The target is a helix-turn-helix transcriptional regulator from Sphingomonadaceae.

Target sequence: MIISQLLDAQPHLTTRECEILECVALGMSAKEIARHVSLAPRTVERYIENMRLKMHARNSAHMVACGVFYGVIHVPS

Starting antibody Fv, with the heavy chain (HC) and light chain (LC) each numbered sequentially: VH: QVQLVQSGAEVKKPGASVKVSCKAFGYTFTSLHIHWVRQAPGQGLEWVGRINPSVGVTKYAQKFQGRVTMTRDTSISTAYMELSRLRSDDTAVYYCARGDFLTGGRNLAVWGQGTMVTVSS VL: DIQMTQSPSSVSASVGDRVTIACRASQDVDKYVNWYQQRPGKAPQLLIYAANKLQSGVPSRFSGSGSGTDFTLTINSLQPEDFATYYCQQVDSLPLTFGGGTKLEIK

Predicted complex (target, then binder):
Amino acid sequence: MIISQLLDAQPHLTTRECEILECVALGMSAKEIARHVSLAPRTVERYIENMRLKMHARNSAHMVACGVFYGVIHVPS
Amino acid sequence: QVQLVQSGAEVKKPGASVKVSCKAFGYTFTSLHIHWVRQAPGQGLEWVGRINPSVGVTKYAQKFQGRVTMTRDTSISTAYMELSRLRSDDTAVYYCARGDFLTGGRNLAVWGQGTMVTVSS
Amino acid sequence: DIQMTQSPSSVSASVGDRVTIACRASQDVDKYVNWYQQRPGKAPQLLIYAANKLQSGVPSRFSGSGSGTDFTLTINSLQPEDFATYYCQQVDSLPLTFGGGTKLEIK
Repeated sequence: MIISQLLDAQPHLTTRECEILECVALGMSAKEIARHVSLAPRTVERYIENMRLKMHARNSAHMVACGVFYGVIHVPS
Repeated sequence: QVQLVQSGAEVKKPGASVKVSCKAFGYTFTSLHIHWVRQAPGQGLEWVGRINPSVGVTKYAQKFQGRVTMTRDTSISTAYMELSRLRSDDTAVYYCARGDFLTGGRNLAVWGQGTMVTVSS
Repeated sequence: DIQMTQSPSSVSASVGDRVTIACRASQDVDKYVNWYQQRPGKAPQLLIYAANKLQSGVPSRFSGSGSGTDFTLTINSLQPEDFATYYCQQVDSLPLTFGGGTKLEIK
């Protein structure tokens, strides 16, 4: 396993991407996220899929775990 | 109430290191990023870097890469910034500032009072 | 790195005036620009985030606008306590970067 290589390769996320990823981490649907960030739901879906691919994640749960692991998003308390 | 309280002023000689502390009050320390920003006398603001206190992962501005180290001690809700190989142009007030959730973590809504670091021969 | 060009570098105005400060990003930063007020000897205070959203506790005479590359801070009906330096900041991508500041002097 090459976990140390993953730690060295932090993804470069924009604030829009981090904002949406934090919403996904809270379990928000694409419609809920769209209202929060003032985008169309289809646009939010594109952001999520593009982030998933950028982060080499298998699904949204894995993507959130990577975001927390890389320290690029907050974890709610 | 939410606040960040920083360590006191430091006077250092060129070549030395300085470590500034930033203690968090009134919120869960590990839940939000801590950023460091400096301001040379009479000058503007310059971002130094940030730390995620939950996992300890850092990001530094390229200018400081190799000279700055940001750490934290979660048991006392305190973040640290250490700057090594100090030069006279590192003379500045160093601020810590906290991010906010669901805003992408980059809105600096809460600031420490600042720590003056003076580097002189 | 995204550069933030802030203008003017200083402005003198009278109590009651409207003041507008401009900030331009070197590339598209969406709505992710913040504005800060810094009084002499004090830490900066967040005024506006996400280009146009007023931080809690900030008087309504402050407003922000813009998206993409061009942003403005407007102070309506200037008050004596508004004497300070104002900074814009892009927060779209790391490293976070600030404008050079605008010193507001009250006549």

All structures and binding effects described here come from computation, not from measurement.

## Design 1: LC D30Q

Relative to the starting sequence, which is the initial working design, LC D30Q is likely to be strongly detrimental to binding. LC Asp30, in CDR-L1, forms a salt bridge with Arg16 on a target helix. Glutamine is still polar, but it is longer and uncharged, and the variant cannot be placed reliably on the target. This suggests that the charge pair helps anchor the light chain, and LC Asp30 is retained.

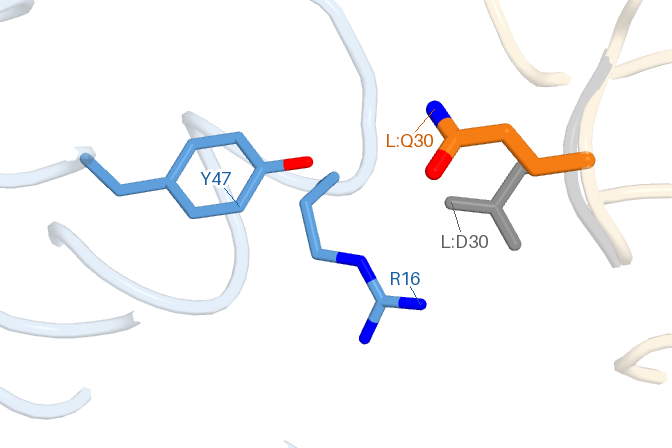
LC D30Q laid onto the earlier design's pose near target Arg16 and Tyr47, with the old side chain in gray, the new one in orange and target residues in blue. Here and below, any dashes link polar atoms that lie close in one sampled model; the text goes by what most predictions agree on, which may be fewer bonds.

## Design 2: LC K31D

The LC K31D variant is predicted to lose affinity for the target. LC Lys31, in CDR-L1, holds a positive charge close to target Arg16, so reversing that charge could in principle relieve a repulsion. The variant, however, has no well-defined binding mode, and the contacts do not explain the loss. One possibility is that another carboxylate beside LC Asp30 disturbs the loop. The working design keeps its lysine.

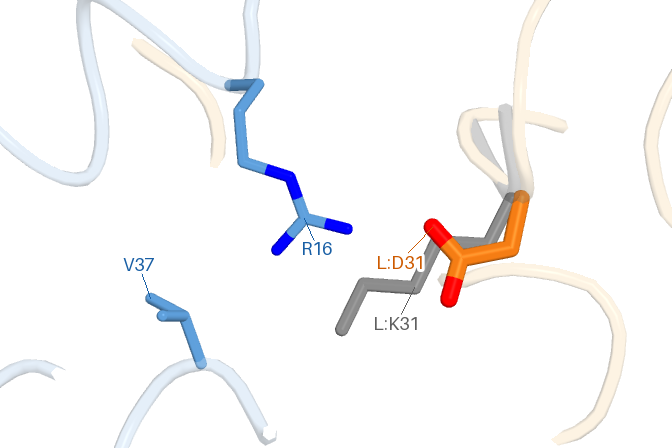
LC K31D laid onto the earlier design's pose, with target Arg16 and Val37.

## Design 3: HC L102F

For HC L102F, the model expects binding to rise. HC Leu102, in CDR-H3, lies against target Glu22, Cys23 and Leu26, with backbone hydrogen bonds to Glu22 and His36. Phenylalanine keeps the bond to Glu22 and the packing with Cys23 and Leu26, a nonpolar patch that may suit its broad ring, but gives up the other contacts.

The surroundings also shift. HC Ser31 gains a backbone hydrogen bond to target His74, and LC Tyr32 gains packing with target Glu19. Meanwhile, HC Leu32 eases away from target His74, and HC Phe101 from target Glu22 and Leu26. The benefit may therefore lie in this wider adjustment as much as in the ring. HC L102F enters the working design.

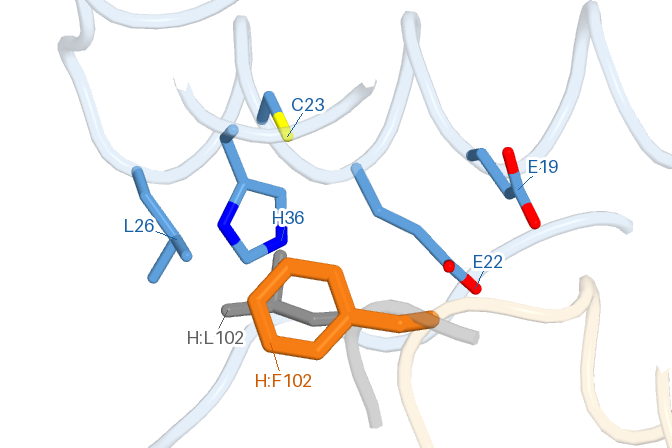
HC L102F with target Glu19, Glu22, Cys23, Leu26 and His36.

## Design 4: HC F102G

Compared with the working design, HC F102G is likely to be roughly neutral for binding. Glycine loses the packing of HC Phe102 against target Cys23 and Leu26, along with the backbone hydrogen bond to Glu22, which it now only grazes. These contacts thus appear dispensable, or else added backbone freedom makes up for them. With no clear advantage to the change, HC Phe102 stays.

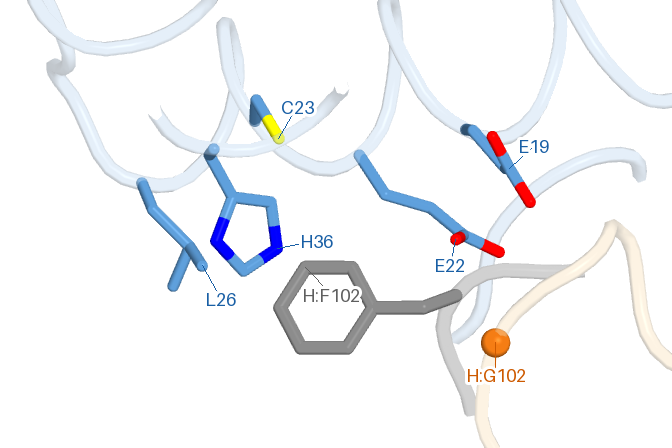
HC F102G with target Glu19, Glu22, Cys23, Leu26 and His36.

## Design 5: LC Y32P

The LC Y32P variant is predicted to suffer a large loss of affinity. LC Tyr32, in CDR-L1, rests against Thr15, Arg16 and Glu19 on a target helix and hydrogen-bonds to Arg16 and Glu19. With proline there, no dependable arrangement of the complex emerges. Proline offers neither the aromatic face nor the hydroxyl, and its constrained backbone may also distort the loop that carries LC Asp30. The change is not kept.

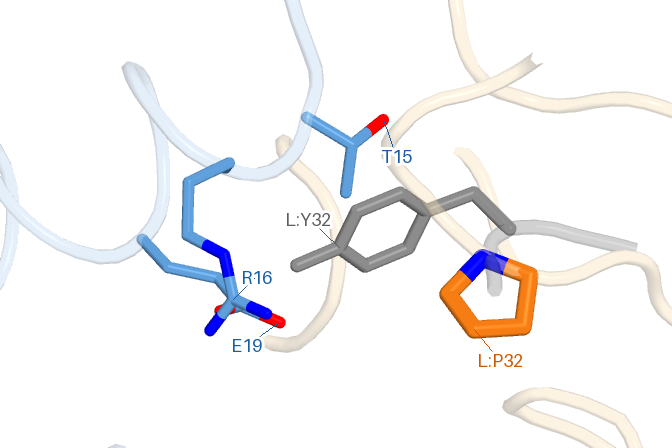
LC Y32P laid onto the earlier design's pose, with target Thr15, Arg16 and Glu19.

## Design 6: HC R106L

For HC R106L, the model expects binding to fall sharply. HC Arg106, in CDR-H3, hydrogen-bonds to the backbone of target Leu13 and to Thr15, where a loop leads into a helix. The leucine side chain is shorter and cannot form such bonds, and the variant's position on the target becomes uncertain. This polar site appears to need the reach and hydrogen-bond donors of arginine, which remains in the working design.

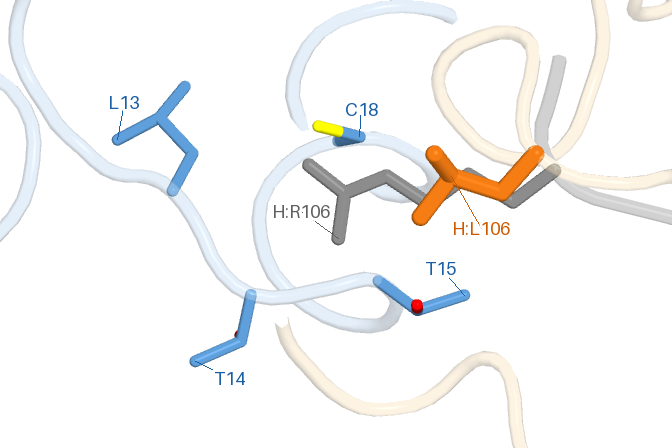
HC R106L with target Leu13, Thr14, Thr15 and Cys18.

## Design 7: HC N52R

HC N52R is likely to be detrimental to binding relative to the working design. HC Asn52, in CDR-H2, hydrogen-bonds to the backbone of target Gly71 and sits against Gly71 and His74. Arginine preserves that packing but trades the Gly71 bond for bonds to target His74 and the Ile73 backbone. In addition, HC Val57 comes against target Leu7, and HC Phe101 against target His74.

The added contacts do not account for the poorer result. The Gly71 bond may be especially useful, or confining a long, charged side chain may cost more than the new interactions return. HC Asn52 is retained.

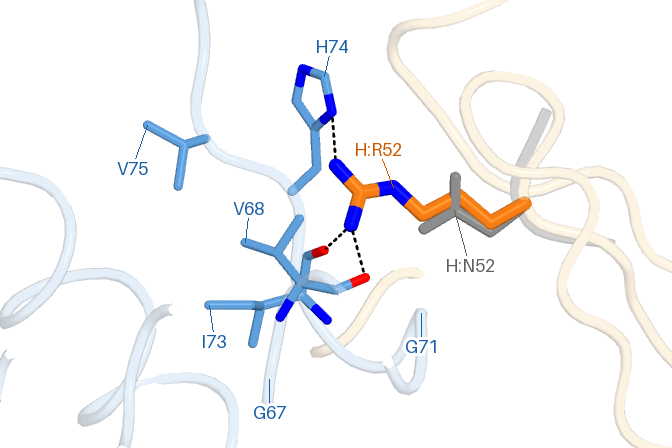
HC N52R with target residues including Gly71, Ile73, His74 and Val75.

## Design 8: LC Y32D

The LC Y32D variant is expected to bind far more weakly than the working design. The change removes the tyrosine that spans target Thr15, Arg16 and Glu19, and the modelled complex has no convincing geometry. Aspartate could in principle pair with Arg16, but it covers little surface and might be repelled by Glu19. Together with the proline result, this points to the loss of tyrosine's packing and hydrogen bonds as the shared cause. LC Tyr32 stays.

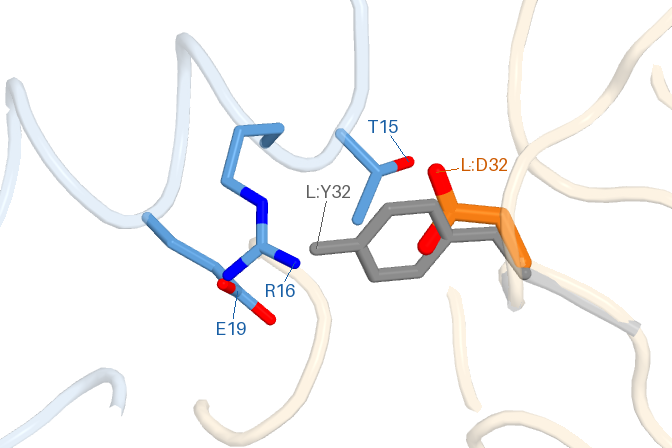
LC Y32D laid onto the earlier design's pose, with target Thr15, Arg16 and Glu19.

## Design 9: LC D92K

For LC D92K, the model expects a steep drop in binding. LC Asp92, in CDR-L3, lies against target Thr14 and shares a main-chain hydrogen bond with target Thr15. Lysine has the same backbone groups, yet the variant does not dock in any trustworthy way. Its longer side chain may fit poorly beside Thr14, or its positive charge may be unfavorable near target Arg16. The working design is unchanged.

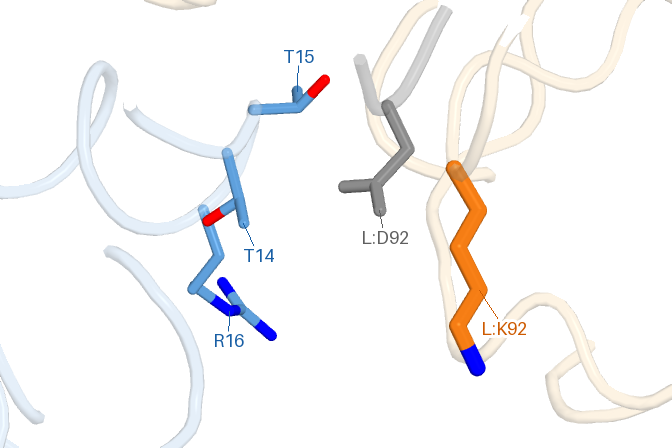
LC D92K with target Thr14, Thr15 and Arg16.

## Design 10: HC S54N

HC S54N is likely to have little effect on binding. HC Ser54, in CDR-H2, makes only marginal contact with target His74, and asparagine forms no persistent contact with the target. Exchanging one small polar residue for another seems to matter little when neither engages the surface. The change is not carried forward.

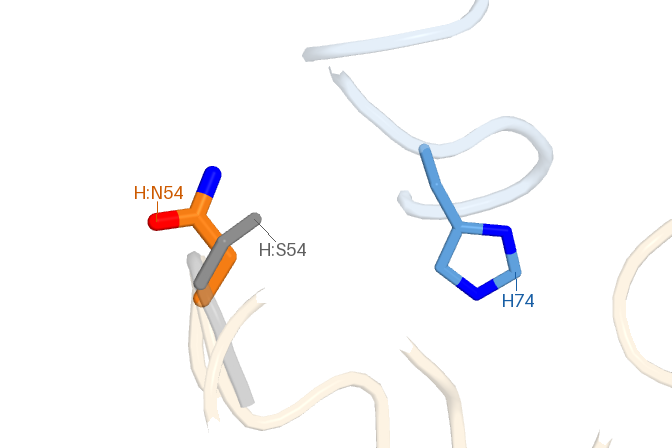
HC S54N with target His74.

## Design 11: HC G104I

The HC G104I variant is predicted to lose much of its affinity. HC Gly104, in CDR-H3, hydrogen-bonds through its backbone to target Glu22, whereas the isoleucine variant cannot be positioned with any certainty. Glycine allows a close approach and backbone angles that are difficult for a branched residue. Isoleucine therefore probably crowds the target or reshapes the loop, and HC Gly104 is kept.

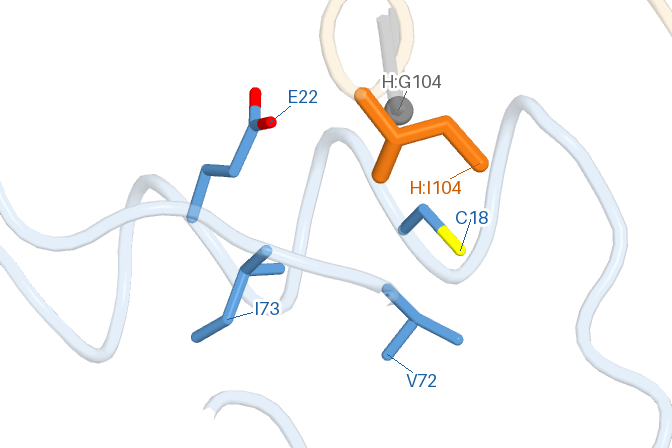
HC G104I with target Cys18, Glu22, Val72 and Ile73.

## Design 12: HC S54Q

For HC S54Q, the model expects binding to strengthen. Where serine only brushes target His74, glutamine packs against His74 and Val75 and hydrogen-bonds to the Val75 backbone. Elsewhere, HC Val57 gains contact with target Gly71, and HC Phe102 settles against target Glu22. Asparagine carries the same amide but brings no predicted benefit, so the extra methylene of glutamine probably supplies the reach to this target loop. HC S54Q joins HC L102F in the working design.

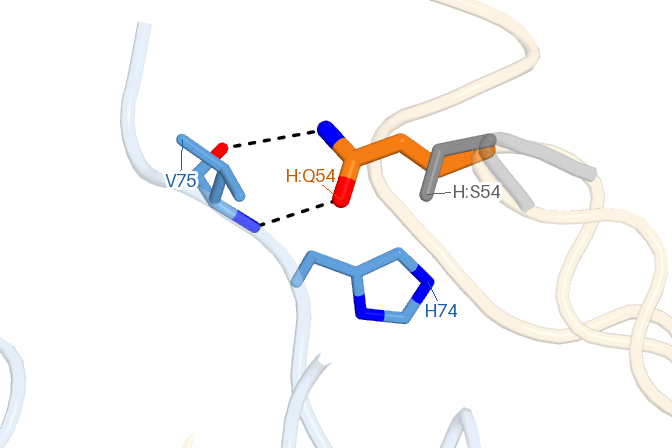
HC S54Q with target His74 and Val75.

## Design 13: HC L32H

Relative to the updated working design, HC L32H is likely to be beneficial for binding. At this CDR-H1 position, leucine and histidine both make only glancing contact with target His74, so the local contacts do not explain the gain. Farther away, HC Thr103 now packs against target Glu19, and LC Asp92 adds a hydrogen bond to the backbone of target Thr15. The more polar histidine may act indirectly, by altering how the loops sit. HC L32H is carried forward.

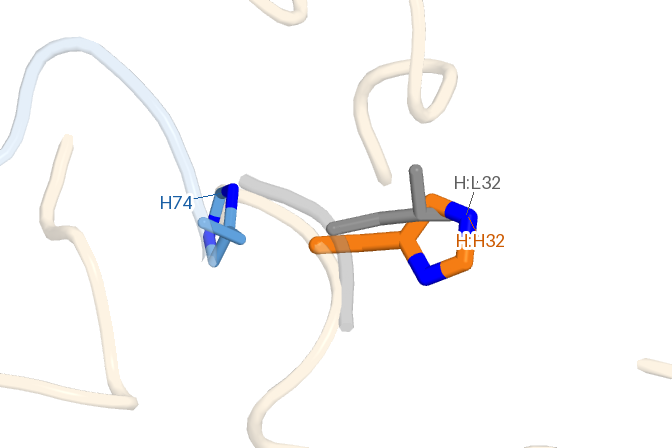
HC L32H with target His74.

## Design 14: HC F102N

The HC F102N variant is expected to lose affinity. In the current working design, HC Phe102 leans on target Glu22. Asparagine scarcely reaches that residue, and LC Tyr32 also loses its packing with target Glu19. Because glycine is tolerated here, albeit in an earlier working design, removal of the ring is unlikely to be the whole explanation. A polar amide without a good partner, or a shift in loop shape, may be responsible. HC Phe102 is retained.

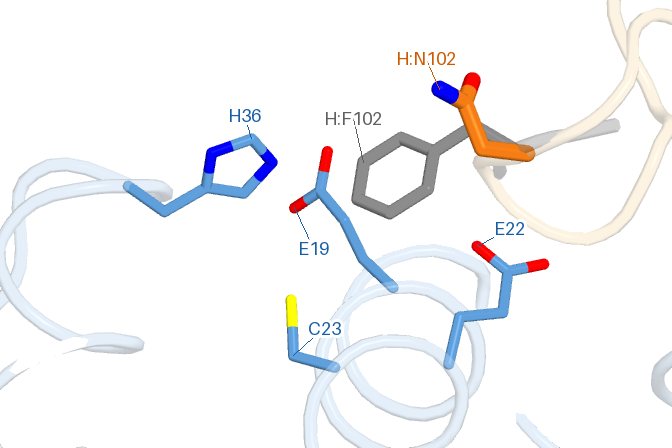
HC F102N with target Glu19, Glu22, Cys23 and His36.

## Design 15: HC H33L

For HC H33L, the model expects binding to weaken greatly. HC His33, in CDR-H1, hydrogen-bonds to the backbone of target Gly71 and lies against His74. Leucine keeps only the packing. The effect extends to CDR-H2, where HC Asn52 loses its bonds to the backbones of target Gly71 and Ile73, and HC Gln54 loses its packing with target His74. The histidine thus appears to organize a polar network that a nonpolar residue of similar size cannot support. The change is not kept.

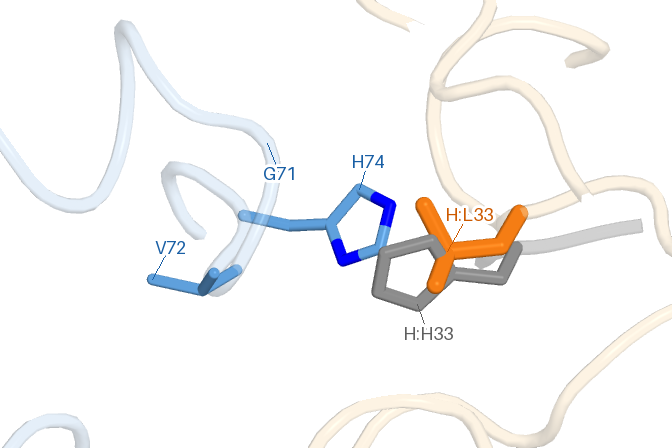
HC H33L with target Gly71, Val72 and His74.

## Final design and target preferences

The best design of the series carries HC L32H + HC S54Q + HC L102F, with the light chain unchanged. It is predicted to bind far better than the starting design, although confidence in its modelled interface is only moderate.

Final sequence: VH: QVQLVQSGAEVKKPGASVKVSCKAFGYTFTSHHIHWVRQAPGQGLEWVGRINPQVGVTKYAQKFQGRVTMTRDTSISTAYMELSRLRSDDTAVYYCARGDFFTGGRNLAVWGQGTMVTVSS VL: DIQMTQSPSSVSASVGDRVTIACRASQDVDKYVNWYQQRPGKAPQLLIYAANKLQSGVPSRFSGSGSGTDFTLTINSLQPEDFATYYCQQVDSLPLTFGGGTKLEIK

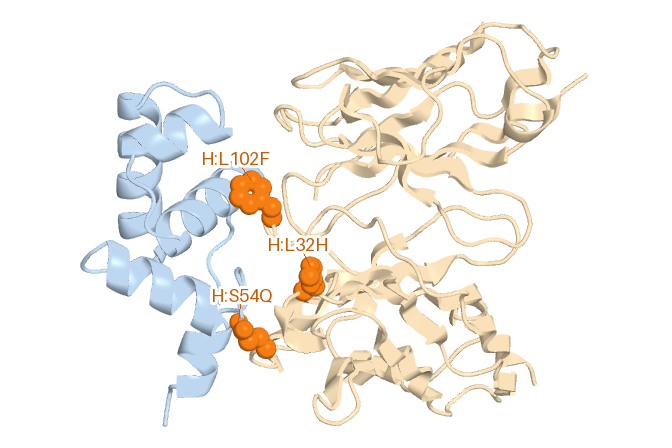
The whole final complex, with the target in pale blue, the binder in pale orange and the side chains of HC L32H + HC S54Q + HC L102F as orange spheres.

The predictions favor a binder that holds both the target stretch from Leu13 to Glu22 and the target loop from Gly71 to Val75. On the first, they favor an acidic residue at LC position 30 to pair with target Arg16, tyrosine at LC 32 for both packing and hydrogen bonds, and the short aspartate at LC 92. CDR-H3 contributes a long hydrogen-bond donor in HC Arg106 and a close backbone approach at HC Gly104. On the target loop, they favor polar side chains sized to meet its backbone: histidine at HC 33, asparagine at HC 52 and the longer glutamine at HC 54.

Other preferences are less clearly tied to contacts. Histidine is favored over leucine at HC 32, and at HC 102 phenylalanine is favored over leucine and asparagine, although glycine does about as well.

The predictions argue against neutralizing LC Asp30, replacing LC Tyr32 with proline or aspartate, and putting leucine in place of HC His33 or HC Arg106. They also disfavor added bulk at HC 104, arginine at HC 52, and charge reversal at LC 92 or LC 31, even though the lysine at LC 31 sits near a like charge on the target.